# Mutating a nanobody against a Bacillus lipoprotein

Target, a Bacillus lipoprotein (possibly one domain of it): MTRTIWTCLFMLLLATSLCACQSVQQFESKRPSAEEVLALDEQADLFQWGKTVYEANVDWTHQLTVTKDQQLGVIQKTAAKHFHHGTATHLKKGTAIYSVKERNDLLIAELNGQIIIYAAHAEG

Starting nanobody: EVQLVESGGGLVQAGGSLRLSCAASGSISDDDIVGWYRQAPGKQRVVVASIVGEDDTYYSNSVKGRFTISRDNAKNTVYLQMNSLKPEDTAVYYCWLWRPYFDFYWGQGTQVTVSS

Here is the predicted structure of the unmutated complex.
């Protein structure tokens, strides 16, 4: 009798633990908002493209060779808050944004004949 | 892998309207940028319009105010409503999808011809 009761309690505890683990399955991918990045670095040069934030001056990118690929669109707005697709902290409205041939976690802004490399804030 | 199939192209008189559709074989996520390029004879392919999520849109200056992009996530379909068509809008129109961390996905194109 005591072993049977103890076994049922153990099975019930396992079931509740599995439910808790399934609740942790809502663990979100870490893709910070532009506001979250700016909260840590008010001077960040970034833009939102799609739902992903891209930031300039990331150390590991400055030695890369990158080739401009397809134009995705242009910066729609320069702003310090209320970020949507095409909102940038520093790039001006109309700045062309390109994909990069070599990597899909980078974008290029083209400004005055120079390219600026922006790296995705997508933690994986 | 996503496959994209365009439809709705054709011949139309200047001032007329067409609606292009692009059906995707898989889900279009909120992170995907979907849109339309066009390529006129002898010219480079250029962006026309794009959309992210439900309503974050971009339009090239040549089509702004005349074209409207929209998407229906339940149908995995993107639309381009083209109004006030001009002969200069004559091109092959390509649906495209850009997914972060992956490359582009392209349709085969649909011809739009606008007669004067």
């Amino acid at each position: 009798m005591t072993r049977t009761i103890w076994t049922c309690l153990f099975m019930l505890l396992l079931a509740t633990s599995l439910c808790a683990c399934q609740s942790v399955q809502q663990f979100e991918s870490k893709r910070p908002s532009a506001e979250e990045v700016l909260a840590l670095d008010e001077q960040a040069d970034l833009f939102q493209w799609g739902k992903t934030v891209y930031e300039a001056n990331v150390d590991w990118t400055h030695q890369l060779t990158v080739t401009k690929d397809q134009q995705l669109g242009v910066i729609q707005k320069t702003a310090a808050k209320h970020f949507h697709h095409g909102t940038a902290t520093h790039l001006k409205k109309g700045t062309a944004i390109y994909s990069v041939k070599e990597r899909n976690d980078l974008l290029i802004a083209e400004l005055n004949g120079q390219i600026i490399i922006y790296a995705a804030h997508a933690e994986g | 892998e996503v496959q994209l199939v365009e439809s709705g192209g054709g011949l139309v008189q200047a001032g007329g309207s067409l609606r292009l559709s692009c059906a995707a074989s898989g889900s279009i996520s909120d992170d995907d940028i979907v849109g339309w390029y066009r390529q006129a004879p002898g010219k480079q392919r250029v962006v026309v319009a794009s959309i992210v999520g439900e309503d974050d849109t971009y339009y090239s200056n040549s089509v702004k105010g005349r074209f409207t992009i929209s998407r229906d996530n339940a149908k995995n379909t993107v639309y381009l409503q083209m109004n006030s068509l001009k002969p200069e809008d004559t091109a092959v129109y390509y649906c495209w999808l850009w997914r972060p961390y992956f490359d582009f996905y392209w349709g085969q194109g649909t011809q739009v011809t606008v007669s004067s």

The site spans target strands bearing Trp49, Leu72, Leu107 and Ala120, and loops bearing Arg31, Lys51, Gln70, His85 and Asn104. The binder meets it with its three CDR loops and part of its framework. Numbering is sequential along each chain and follows no antibody scheme.

Every structure and binding outcome here is predicted rather than measured. Each mutant is built on the best design so far and compared with it.

## 1. Binder position 98

The first mutation puts phenylalanine in place of Trp98, a CDR3 residue lying against target Trp49, Leu72 and Leu107. It is predicted to be neutral, and the starting design stays. The smaller ring only grazes target Trp49 and Tyr54, so the full bulk of tryptophan seems dispensable.

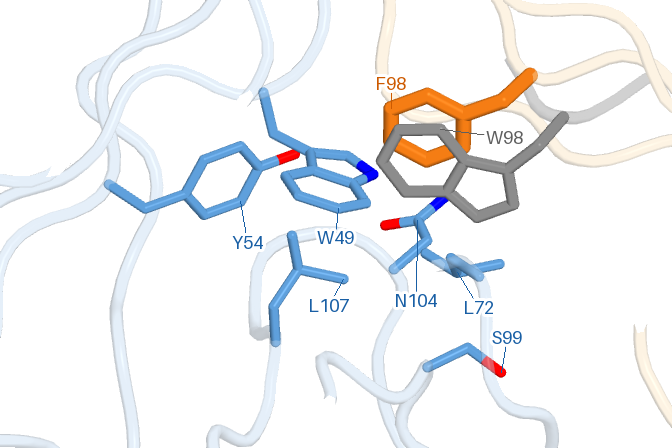
Phenylalanine in place of Trp98 near target Trp49, Leu72 and Leu107, with the old side chain gray, the new one orange and target residues blue. Here and below, any dashes link polar atoms that lie close in one sampled model; the text counts only contacts that most of the models share.

## 2. Binder position 103

Glycine goes in place of Asp103, which has no consistent target contact from CDR3. Predicted affinity is much higher, making this the best design so far. Gly103 merely brushes target Asn104, so contacts do not explain the gain. Glycine may permit a better loop shape, or losing the charge may help.

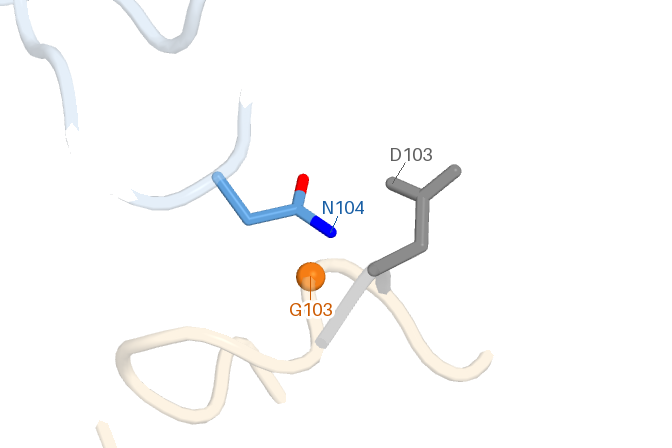
Glycine in place of Asp103, beside target Asn104.

## 3. Binder positions 31, 58, 96 and 98

This mutant has glutamine in place of both Asp31 and Tyr58, tyrosine in place of Trp96, and valine in place of Trp98. Asp31 forms a salt bridge with target Arg31, Tyr58 covers target Gly73 and Val74, and both tryptophans touch target Leu72.

The predicted loss is large, and the mutant is dropped. No reliable binding pose emerges. Shrinking both tryptophans may uncover the hydrophobic patch, but no mutation can be singled out.

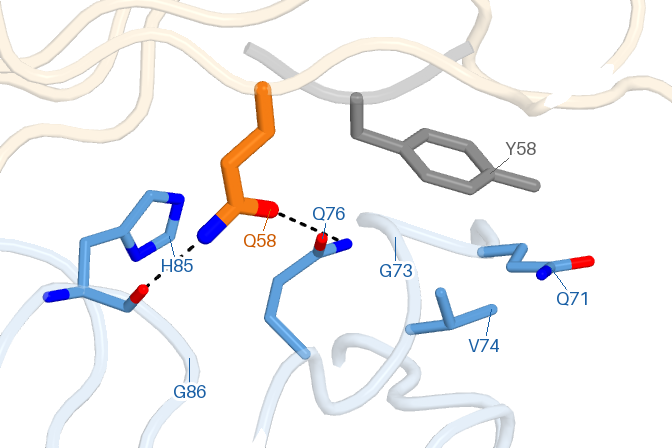
Glutamine in place of Tyr58, with target Gly73, Val74 and Gln76.

## 4. Binder position 50

Arginine is tried in place of Ser50, a CDR2 residue just reaching target Leu72. The mutant is predicted to bind far worse and is discarded. Its placement on the target is uncertain; a long, charged side chain probably cannot fit where serine sits.

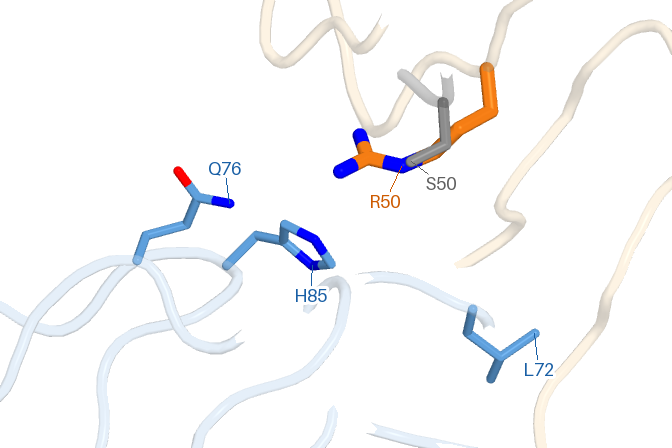
Arginine in place of Ser50, with target Leu72, Gln76 and His85.

## 5. Binder position 58

Methionine stands in place of Tyr58, whose ring rests on target Gly73 and Val74. Predicted affinity is essentially unchanged, so tyrosine stays. Met58 reaches target Trp49, Gln76 and His85, while binder contacts with target Gln70, Gln71 and Ser99 fall away. The changes may cancel.

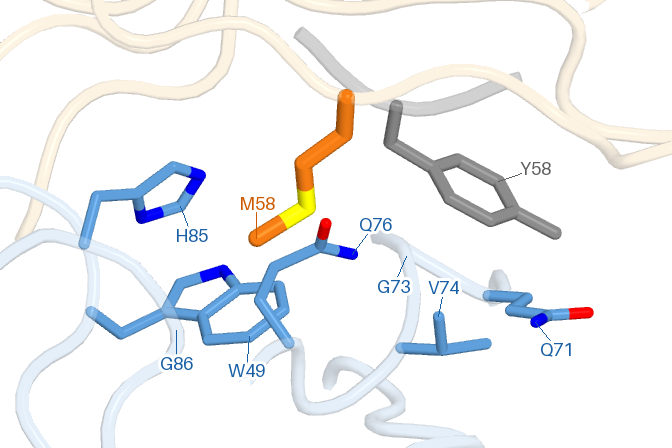
Methionine in place of Tyr58, among target Trp49, Val74, Gln76 and His85.

## 6. Binder position 58

Next comes tryptophan in place of Tyr58, over the same target Gly73 and Val74. This is predicted to be neutral and is not kept. Trp58 retains the contact with target Val74, and the position appears tolerant of different large side chains.

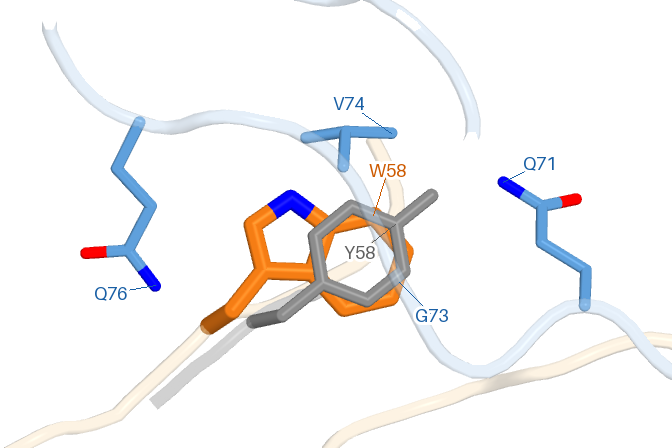
Tryptophan in place of Tyr58, near target Gly73 and Val74.

## 7. Binder position 104

The mutation is asparagine in place of Phe104, which sits in CDR3 against target Gln70, Leu72 and Ser99. Predicted affinity is lower, and it is rejected. Asparagine only skims those residues and target Asp69. A short polar amide is probably a poor partner for the target's leucine.

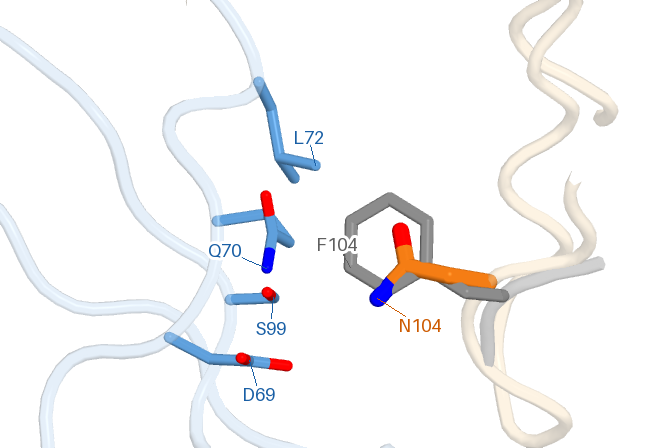
Asparagine in place of Phe104, with target Asp69, Gln70, Leu72 and Ser99.

## 8. Binder position 104

Leucine now goes in place of Phe104, facing target Gln70, Leu72 and Ser99. The result is a predicted gain, and this becomes the best design so far. Leu104 keeps the packing against target Gln70 and Leu72, while binder Ile33 picks up target Gly50 and His85. A compact side chain that is still hydrophobic may let the binder seat better.

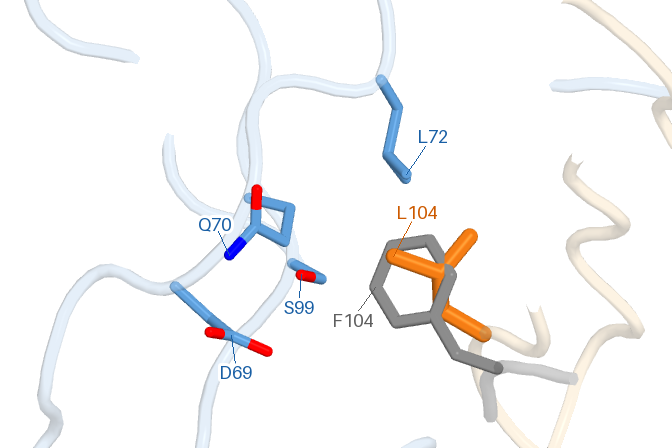
Leucine in place of Phe104, with target Gln70, Leu72 and Ser99.

## 9. Binder positions 31, 50, 101 and 103

Here glutamate goes in place of both Asp31 and Tyr101, isoleucine in place of Ser50, and leucine in place of Gly103. Asp31 pairs with target Arg31, and Tyr101 covers target Ala120 and Ala122 while hydrogen bonding to the target's His121 backbone. Ser50 and Gly103 lightly touch target His85 and Asn104, respectively.

Predicted affinity is far lower, and nothing is kept. No dependable pose is found. A carboxylate over the target's alanines and bulk at two small positions are all plausible causes.

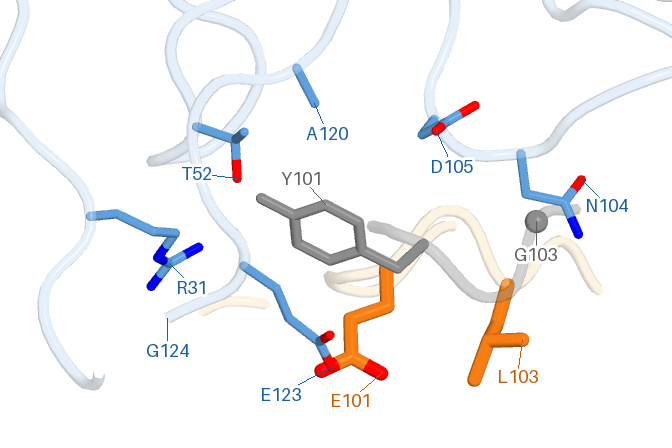
Glutamate in place of Tyr101 and leucine in place of Gly103, laid onto the earlier design's pose near target Asn104, Asp105 and Ala120.

## 10. Binder position 30

Glutamate is placed in place of Asp30, the CDR1 residue salt-bridged to target Lys51. Predicted binding holds level, so aspartate remains. The longer acid makes the same salt bridge, suggesting that the flexible lysine accommodates either length.

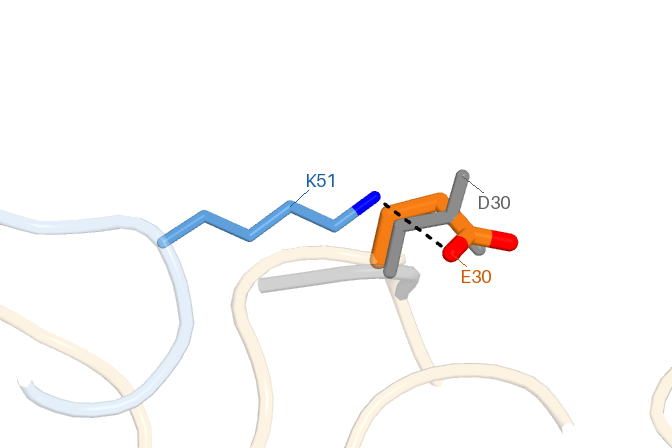
Glutamate in place of Asp30, beside target Lys51.

## 11. Binder positions 33 and 102

This mutant carries leucine in place of Ile33 and tyrosine in place of Phe102. Ile33 nestles against target Trp49, Gly50 and His85, and the Phe102 backbone hydrogen bonds to target Asn104.

The pair is predicted to be deleterious and is set aside. Tyr102 preserves the bond, but Leu33 loses target Gly50, and binder Asp30 loses its salt bridge. Altered branching at position 33 may shift CDR1, though neither mutation is tested alone.

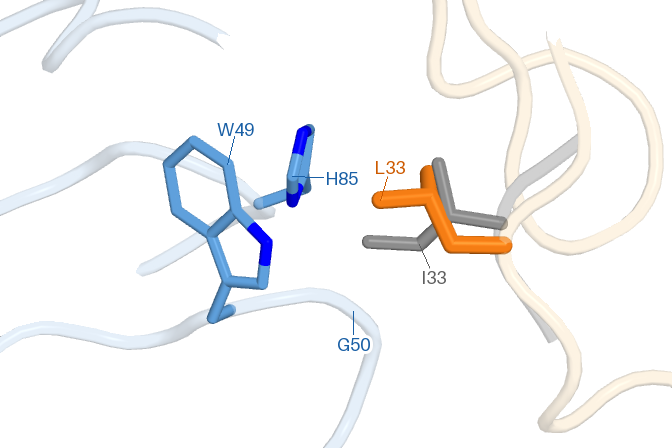
Leucine in place of Ile33, with target Trp49, Gly50 and His85.

## 12. Binder positions 31 and 101

Tyrosine goes in place of Asp31, the partner of target Arg31, and phenylalanine in place of Tyr101, which contacts target Ala120, His121 and Ala122. The mutant is predicted to bind better and takes over as the best design so far.

Tyr31 lies along target Arg31 and Lys51. Phe101 packs against target Arg31, Asp105, Ala120 and Ala122, and forms a backbone-to-backbone hydrogen bond with target Asn104. Both CDR1 salt bridges disappear, so ring packing on the long basic side chains may more than compensate. The credit belongs to the pair.

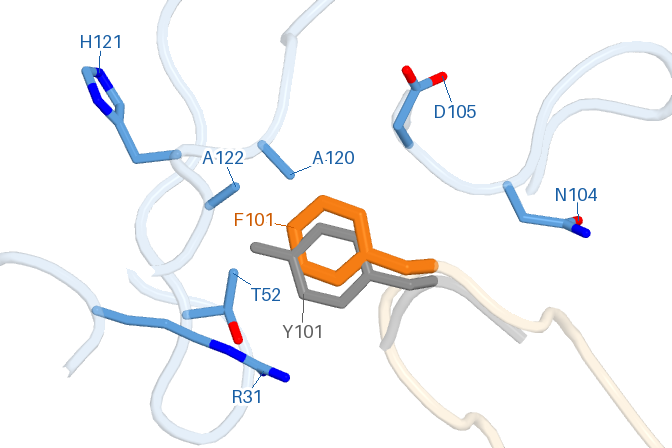
Phenylalanine in place of Tyr101, among target Arg31, Asn104, Asp105, Ala120 and Ala122.

## 13. Binder positions 30, 31, 100 and 101

The mutations are glutamine in place of Asp30, leucine in place of Tyr31, threonine in place of Pro100, and histidine in place of Phe101. Asp30 grazes target Lys51, and Pro100 grazes target Thr52 and its surroundings. Both rings touch target Arg31, with Phe101 also covering target Ala120 and Ala122.

A large predicted loss rules the mutant out. Thr100 hydrogen bonds to target Thr52 and His101 to the target's Glu123 backbone, but His101 leaves target Arg31 and Ala120. The new bonds may not repay the lost packing and proline rigidity.

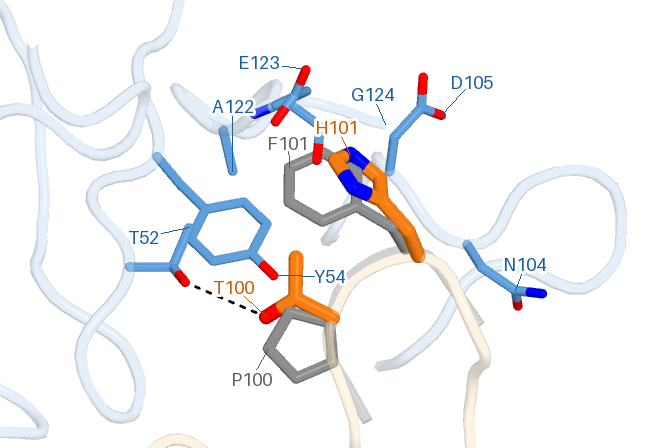
Histidine in place of Phe101 and threonine in place of Pro100, with target Thr52, Asn104, Asp105 and Glu123.

## 14. Binder position 52

Serine is tried in place of Val52, which touches target Gly50 and His85 from CDR2. The mutation is predicted to be neutral and is not adopted. Ser52 keeps only His85, but binder Ile33 and Asp56 also settle against that histidine, and binder Glu54 meets target Lys51, perhaps making up the difference.

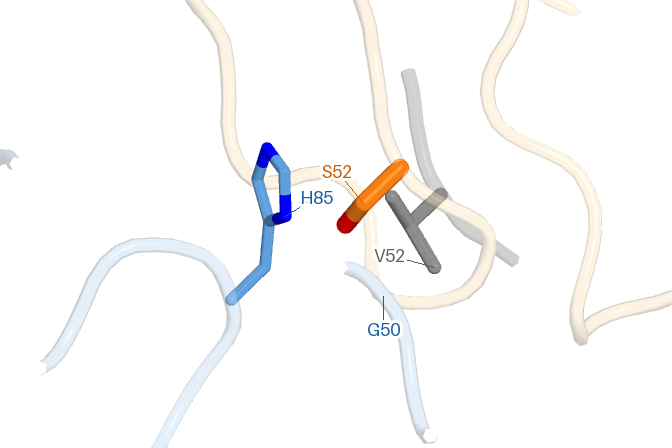
Serine in place of Val52, with target Gly50 and His85.

## 15. Binder positions 31, 56, 103 and 104

This mutant has phenylalanine in place of Tyr31, tyrosine in place of Asp56, arginine in place of Gly103, and methionine in place of Leu104. Tyr31 contacts target Arg31 and Lys51, and Leu104 target Gln70 and Leu72. Asp56 brushes target His84 and His85, and Gly103 target Asn104.

It is predicted to bind much worse and is abandoned. Tyr56 hydrogen bonds to target His84, but Phe31 loses target Arg31, and binder Phe102 loses its bond to target Asn104. Replacing the glycine may distort CDR3, though this is not isolated.

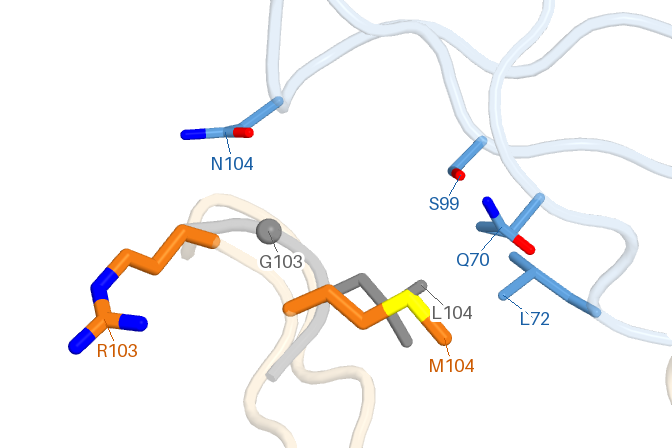
Methionine in place of Leu104 and arginine in place of Gly103, with target Gln70, Leu72 and Asn104.

## 16. Binder position 98

Phenylalanine again goes in place of Trp98, which now touches target Leu72, Ser99 and Leu107. Predicted affinity stays about the same, and tryptophan is retained. This time Phe98 packs against target Trp49, Leu72 and Leu107, so either ring seems to suit this hydrophobic patch.

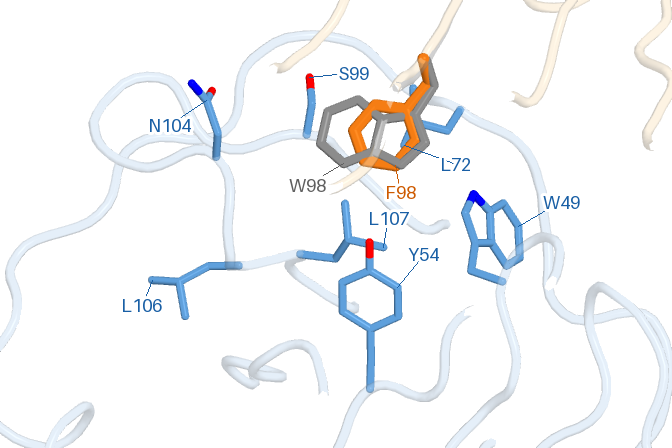
Phenylalanine in place of Trp98, with target Trp49, Leu72, Ser99 and Leu107.

## 17. Binder positions 31, 58, 100 and 104

Phenylalanine goes in place of Tyr31, glycine in place of Tyr58, alanine in place of Pro100, and isoleucine in place of Leu104. Tyr31 rests on target Arg31 and Lys51, Tyr58 on target Val74 and Gln76, and Leu104 on target Gln70 and Leu72; Pro100 skims target Thr52 and nearby residues.

The combination is predicted to be strongly deleterious and is dropped. Ile104 keeps its contacts, but neither Phe31 nor Gly58 holds onto the target. Lost packing and looser loops may both contribute.

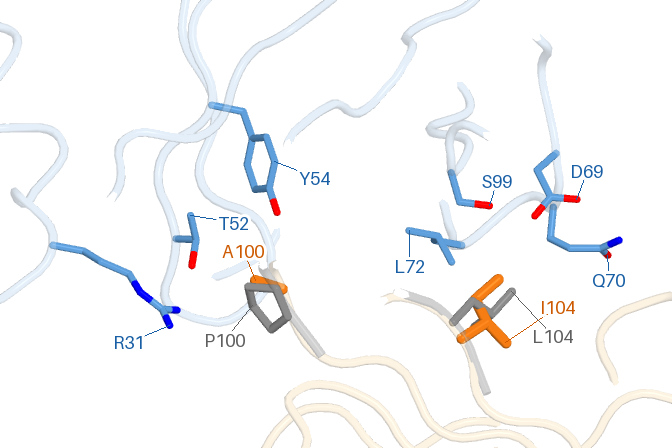
Isoleucine in place of Leu104 and alanine in place of Pro100, with target Thr52, Tyr54, Gln70 and Leu72.

## 18. Binder positions 52, 58, 98 and 102

Serine goes in place of both Val52 and Tyr58, phenylalanine in place of Trp98, and tyrosine in place of Phe102. Val52 touches target Gly50 and His85, Tyr58 target Val74 and Gln76, and Trp98 target Leu72, Ser99 and Leu107. The Phe102 backbone bonds to target Asn104.

Predicted affinity is higher, and all four are carried forward. Phe98 adds target Trp49, Tyr102 keeps the backbone bond, and Ser58 only just reaches target Gln76. Binder Ile33, Ser52 and Asp56 gather around target His85. Ser52 and Phe98 are each predicted to be neutral alone, so the gain may come from the other two or from the combination.

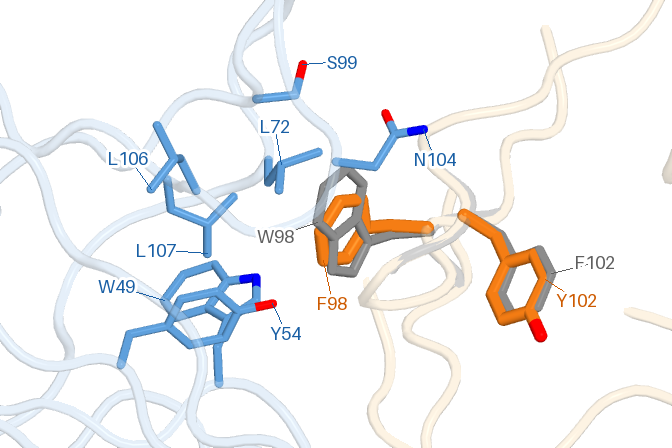
Phenylalanine in place of Trp98 and tyrosine in place of Phe102, with target Trp49, Leu72, Asn104 and Leu107.

## The resulting design

Mutant 18 is the best overall, with a confidently modelled interface and much higher predicted affinity than the start. It carries Tyr31, Ser52, Ser58, Phe98, Phe101, Tyr102, Gly103 and Leu104.

Final sequence: EVQLVESGGGLVQAGGSLRLSCAASGSISDYDIVGWYRQAPGKQRVVVASISGEDDTSYSNSVKGRFTISRDNAKNTVYLQMNSLKPEDTAVYYCWLFRPFYGLYWGQGTQVTVSS

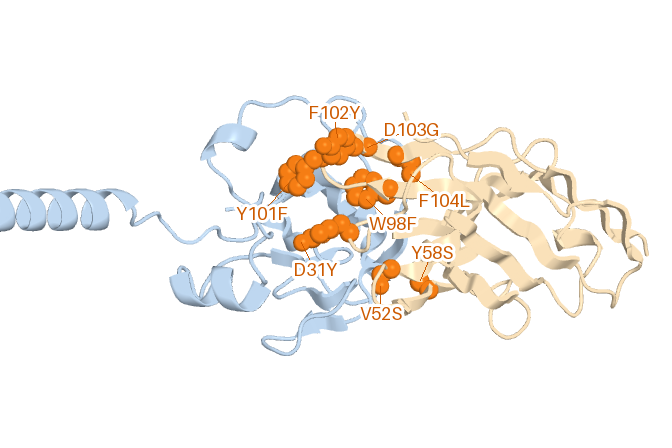
The whole final complex, with the target pale blue, the binder pale orange and side chains that differ from the start as orange spheres.

## What this target wants

The predictions favor hydrophobic CDR3 packing around target Leu72: binder Trp96, either phenylalanine or tryptophan at 98, and leucine at 104. Glycine at binder position 103 gives the clearest single predicted gain. Beside it, the backbone of binder residues 101 and 102 hydrogen bonds to target Asn104.

Binder Tyr31 and Phe101 are favored as a pair, laying rings against target Arg31, Lys51, Ala120 and Ala122. Binder Ile33 covers target Trp49, Gly50 and His85, while framework Tyr37 bonds to the target's Gln71 backbone. Binder positions 30, 52 and 58 tolerate some variety.

The predictions disfavor arginine at binder position 50 and asparagine at 104. With less certainty, because these appear only alongside other mutations, they also argue against leucine at 33, replacing Pro100, glutamate or histidine at 101, and a bulky side chain at 103.